Q: The target is a minor tail protein from Croceicoccus, possibly a single domain of it: MPAPEIDALPPVPLRTEAAGTFTPKAETFLDSLDTFRMQVNAFGDYLDSYTPEGSPTQEWAPNWTGDASWYLPVTSAMTIDQGNAQIGTGTITVEKSTNAAPGTFVSASLPVTLEAGAWLKVTASGVSGFCATHLVKL

The starting design is a 66-residue minibinder: SYLIFDRPLVFPKSTPLKEVEDALMREAERVVREDPNVEVLMMSIVVEKASPYIDATITFRKRLPQ

Here is the predicted structure of the unmutated complex.
């Protein structure tokens, strides 16, 4: 659903305009303000209730200033995919474990399916300055 | 309401990564077992080139009354 529109305000009256022009423009401008207020409120209501279709129900943004590993415990079976593209330098690798052997990691690629009781491991290597990635639950 | 807190653990750099991972998972299990209001949010392991140590952290969330 598209967001509610907010109409352009009428031209602002200028003090350099003649009185016959200034007064009608000022009245038109002032009359428009209540409509503008209502449109801003409608947009605010839209934002307050907005639940975009396909939005992630859960997401993570692991980030690093040097080489490190980030580990996520999985409490309910889920599939995790790449969200926004990686920011910064370095190589990001993904591994997962299983419910039966939660401390044993094997190579994985996104999107990755994870069992409840498993872990996701995300490692950043070759980081110079900053690295971040974005993970989303499908 | 919640409190987020970290539990740092430090290991000699020579410690195999598998042993560090296992130690973190055991500590995480112990903390959660001892306090049912606590859950694990994440863990991190940092191995800096110049450091003689492996610095690890378990991050928890504790549910607080009220």

How does it sit on the target?

A: All structures and outcomes here come from computation, not from measured binding. The binder's second strand pairs with a target strand, through backbone hydrogen bonds from Met43 to target Tyr71 and from Ile45 to target Ser69. Along it, Val40, Met42 and Val46 touch the target's Pro73, Trp70 and Ala68, respectively. On the binder's first helix, Met25 rests on a largely nonpolar patch, Glu21 pairs with target Lys121, and Lys18 hydrogen-bonds to the backbone of target Gly103.

Q: The first trial is Glu29→Arg, at a binder helix position with no steady target contact. What happens?

A: Predicted binding is essentially unchanged, so the starting design remains the current lead. Arginine finds no lasting partner either, which probably explains why reversing the charge matters so little.

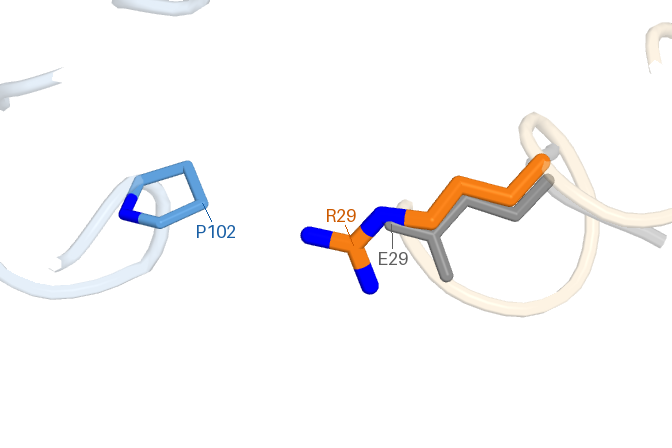
Glu29→Arg near target Pro102, with the old side chain gray, the new one orange and the target blue. Only one of the repeated predictions is pictured each time, with dashes for its possible hydrogen bonds; the text follows the consensus of the predictions, so the two can differ.

Q: Ser44, on the binder's second strand, only grazes target Ser69 and Tyr71. What about Ser44→Glu?

A: The edit is predicted to stabilize the complex and is carried forward. Glutamate hydrogen-bonds to target Trp64, apparently reaching a partner too distant for serine.

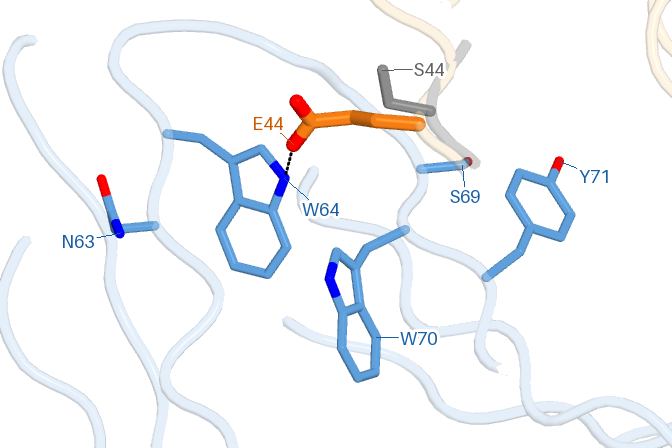
Ser44→Glu with target Asn63, Trp64, Ser69, Trp70 and Tyr71.

Q: And Glu48→Asp, at a binder loop position with no stable hold on the target?

A: The predicted effect is positive, and Asp48 joins the current lead. It has no steady target contact either, so the contacts do not explain the gain.

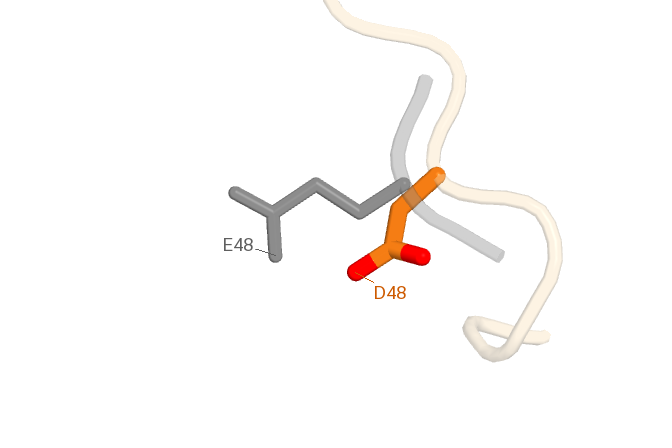
Glu48→Asp, with no target residue close enough to show.

Q: Binder Ser14 also lies in a loop without a steady target partner. What does Ser14→Asp do?

A: The calculation is about neutral, and serine stays. The added carboxylate does not engage the target.

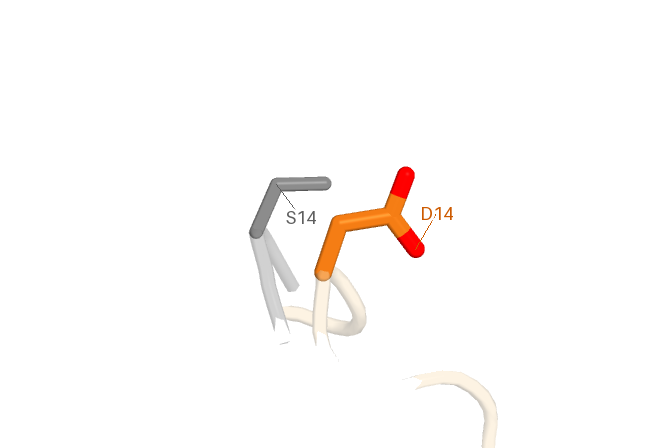
Ser14→Asp, with no target residue in range.

Q: Back on the binder strand, Val40 leans on target Pro73. How does Val40→Ile fare?

A: It leaves predicted binding about the same, so valine is retained. Isoleucine meets the same proline, suggesting that its extra carbon is tolerated but adds little.

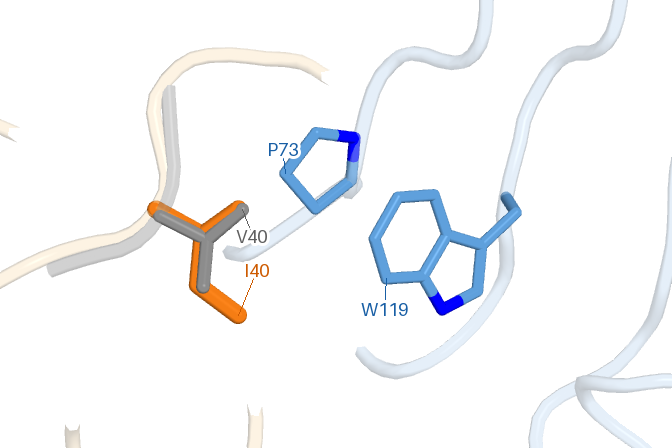
Val40→Ile beside target Pro73 and Trp119.

Q: Binder Glu21 forms a salt bridge with target Lys121, hydrogen-bonds to target Tyr71, and lies against that ring and target Phe105. What follows from Glu21→Lys?

A: It is predicted to destabilize the complex greatly and is dropped. No reliable binding arrangement emerges, so new contacts cannot be assigned. A likely cause is that a positive charge facing target Lys121 turns attraction into repulsion.

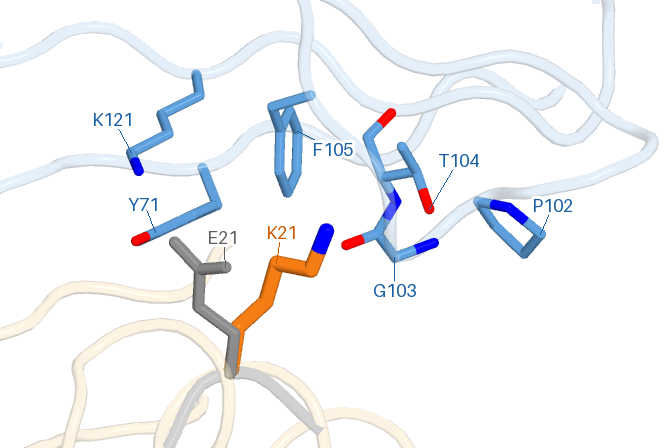
Glu21→Lys laid onto the earlier design's pose, near target Tyr71, Phe105 and Lys121.

Q: What if the binder's valine against target Pro73 changes by Val40→His?

A: Predicted binding is reduced, and valine stays. Histidine touches target Pro73 and Trp119, while binder Glu44 gains contact with target Ala68. Despite the added contacts, a polar ring may suit this nonpolar spot less well than an aliphatic side chain.

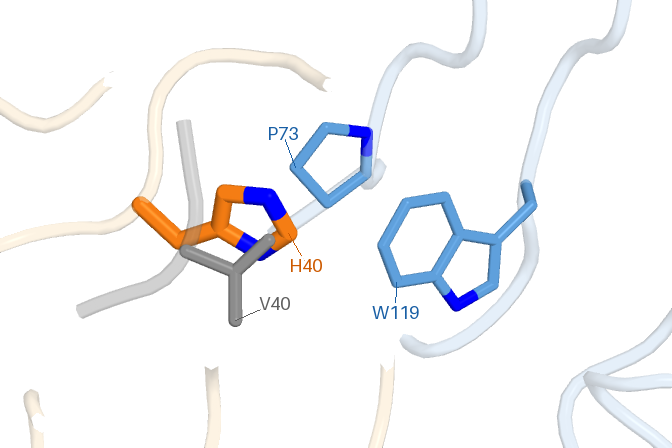
Val40→His with target Pro73 and Trp119.

Q: Met25 on the binder helix rests against the target's Pro102, Gly103, Phe105 and Trp119. How about Met25→Phe?

A: The calculation favors it, and Phe25 enters the current lead. It meets the same target residues, and binder Val40 now also reaches target Trp119. A broad, rigid ring plausibly fits this patch of proline and aromatics better than flexible methionine does.

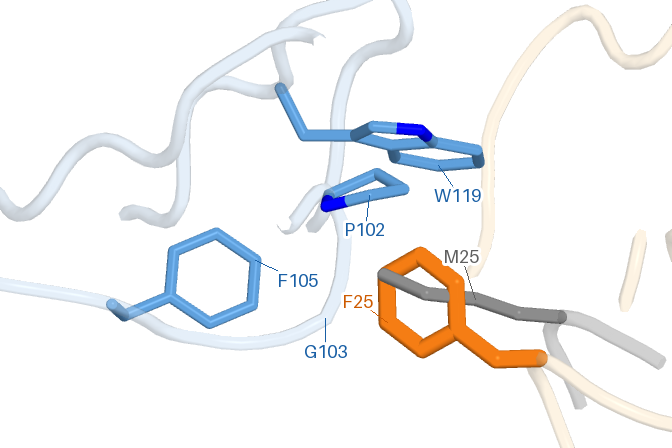
Met25→Phe among target Pro102, Gly103, Phe105 and Trp119.

Q: Glu21→Asp shortens the binder's acid that meets target Tyr71, Phe105 and Lys121. What is the result?

A: The predicted effect is strongly negative, so glutamate remains. Aspartate keeps the salt bridge and the interactions with target Tyr71, but loses target Phe105. Binder Lys18 also loses its hydrogen bond to target Gly103. Charge alone seems insufficient: glutamate's length may let it reach its partners while the helix stays well seated.

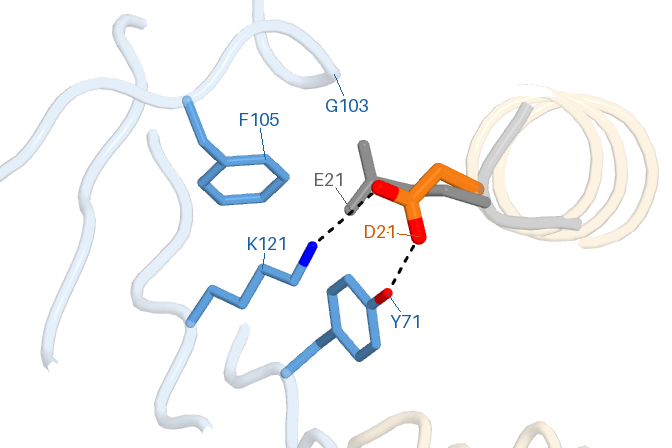
Glu21→Asp with target Tyr71, Gly103, Phe105 and Lys121.

Q: Binder Val40 now contacts both Pro73 and Trp119 of the target. What does Val40→Ser do?

A: Predicted binding is sharply reduced, and the edit is discarded. Serine holds neither contact. Binder Leu41 takes them up, and binder Glu21 loses touch with target Phe105. This suggests that the binder shifts when a small polar residue leaves the nonpolar patch uncovered.

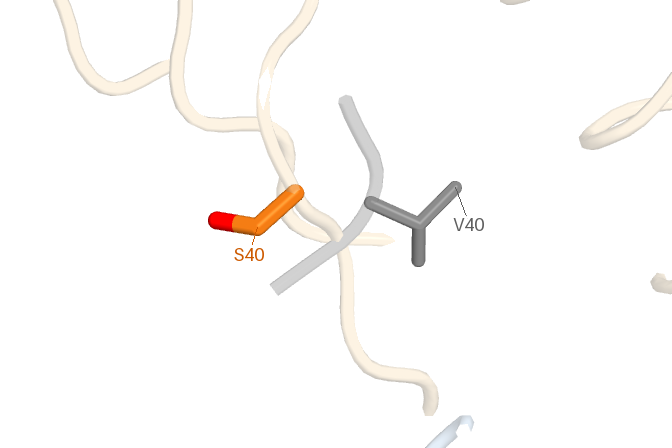
Val40→Ser, with the old binder laid onto the new pose and no target residue near enough to draw.

Q: And Val40→Trp, at that same spot against target Pro73 and Trp119?

A: The calculation strongly disfavors it, leaving valine in place. The binder can no longer be placed with confidence. Since isoleucine is tolerated earlier on, the likely problem is that tryptophan is too bulky for the space.

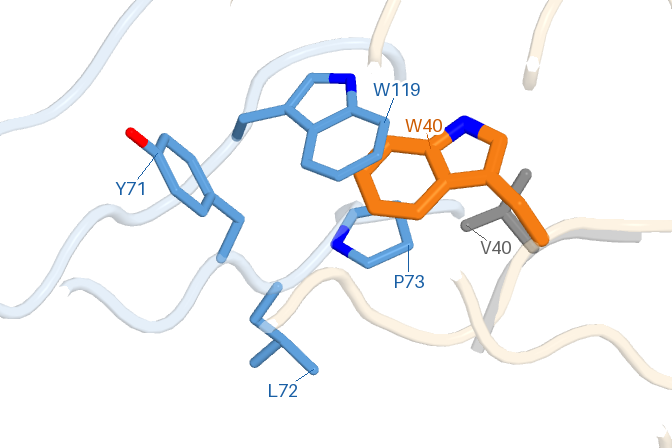
Val40→Trp laid onto the earlier design's pose, with target Tyr71, Leu72, Pro73 and Trp119.

Q: Binder Glu44 hydrogen-bonds to target Trp64. What happens with Glu44→Gln?

A: Predicted binding is effectively unchanged, and the current lead keeps glutamate. Glutamine also hydrogen-bonds to that tryptophan, so reach and a hydrogen-bond acceptor probably matter more here than charge.

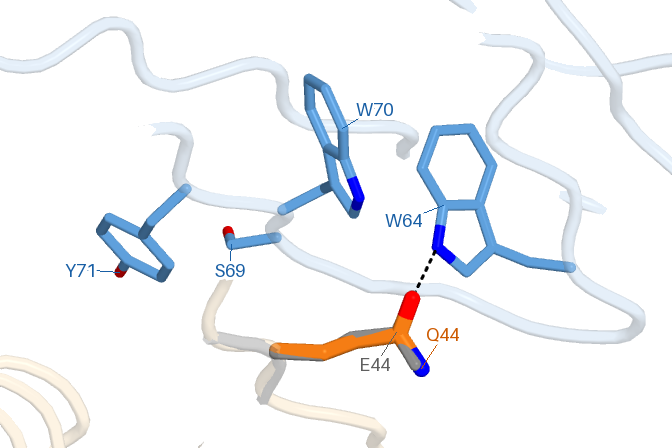
Glu44→Gln with target Trp64, Ser69, Trp70 and Tyr71.

Q: Binder Met43 pairs its backbone with target Tyr71 and nestles against that residue and target Trp119. What about Met43→Glu?

A: This edit is predicted to destabilize the complex and is not kept. Glutamate preserves the backbone bond and both neighbors, but binder Glu21 loses target Phe105 and binder Val40 loses target Trp119. Placing a charge among aromatic rings probably costs favorable interactions with water and disturbs the nearby fit.

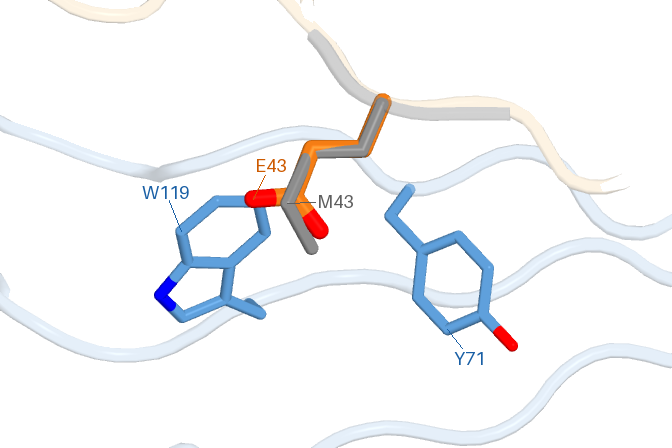
Met43→Glu beside target Tyr71 and Trp119.

Q: In the current lead, loop residue Val47 makes a backbone hydrogen bond with target Asp67. How does Val47→His turn out?

A: The predicted effect is roughly neutral, so valine stays. Histidine keeps the backbone bond, lies along the target's Asp67, Ala68 and Ser69, and hydrogen-bonds to that serine. The contacts do not explain why this brings no gain, though binder Val40 losing target Trp119 may offset them.

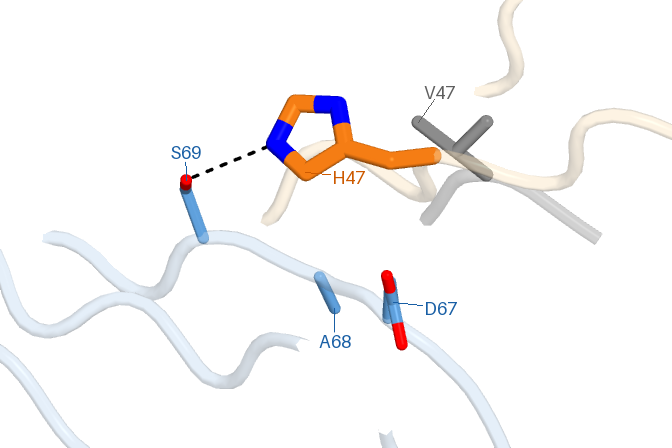
Val47→His along target Asp67, Ala68 and Ser69.

Q: Binder Phe25 covers the target's Pro102, Gly103, Phe105 and Trp119. What comes of Phe25→Val?

A: A large destabilization is predicted, and phenylalanine is retained. The variant settles into no trustworthy pose. Valine is probably too short to span the patch, and its branching near the backbone is also less suited to a helix.

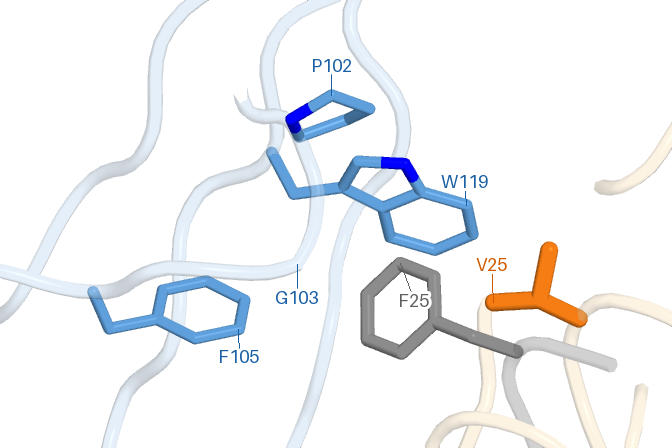
Phe25→Val with target Pro102, Gly103, Phe105 and Trp119.

Q: And Phe25→Gln, replacing the ring over that same patch?

A: Predicted binding is greatly reduced, so the current lead stands. Glutamine only brushes target Pro102, Gly103 and Trp119. Binder Val40 loses target Trp119 and binder Glu44 loses its bond to target Trp64, although binder Val46 gains target Ala68. Glutamine is about as long as methionine, which suggests that this site needs nonpolar surface as well as reach.

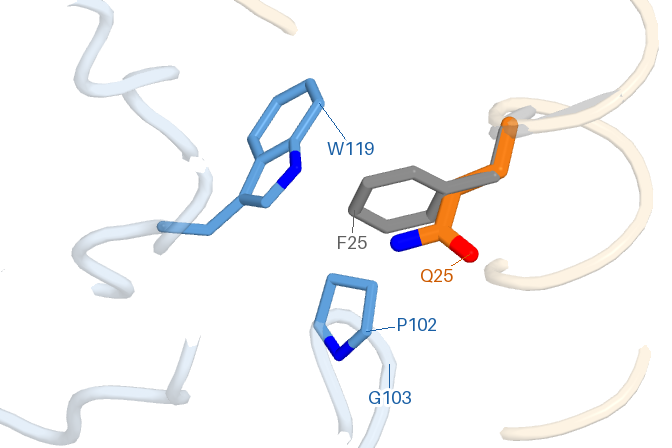
Phe25→Gln, with the old binder laid onto the new pose, near target Pro102, Gly103 and Trp119.

Q: Which design is best overall?

A: The one carrying Met25→Phe + Ser44→Glu + Glu48→Asp, whose predicted binding is greatly improved over the start and whose interface is modelled with confidence. Its sequence is: SYLIFDRPLVFPKSTPLKEVEDALFREAERVVREDPNVEVLMMEIVVDKASPYIDATITFRKRLPQ

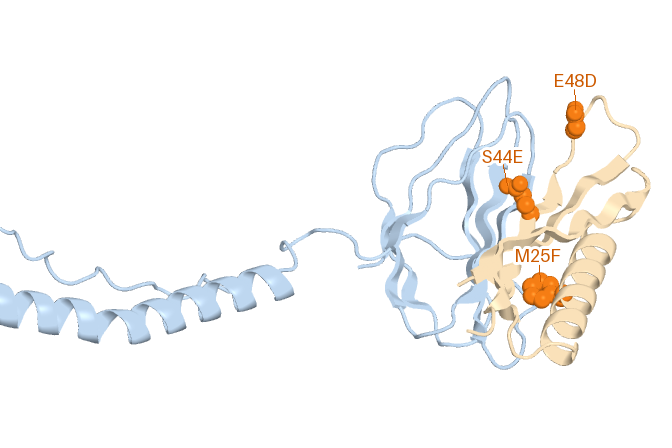
The final complex, with the target pale blue, the binder pale orange and the side chains that differ from the start as orange spheres.

Q: So what does this target want from a binder?

A: The predictions favor a strand paired with the target's own, through the backbones of binder residues 43, 45 and 47, beside a helix covering the nonpolar patch around target Phe105 and Trp119.

On the binder helix, they favor a large hydrophobic residue at 25, with phenylalanine ahead of methionine. At 21 they favor glutamate, which has both the charge for target Lys121 and the length to touch target Phe105. On the binder strand, they favor valine or isoleucine at 40, nonpolar methionine over glutamate at 43, and glutamate or glutamine at 44 to reach target Trp64. Aspartate is preferred to glutamate at 48, for no evident reason.

They argue against shortening or reversing the acid at 21, a small or polar residue at 25, and a polar or bulky one at 40. Extra contacts alone do not ensure better predicted binding, as the histidines at 40 and 47 show. The calculation appears to reward side chains whose size and polarity match the surface they meet.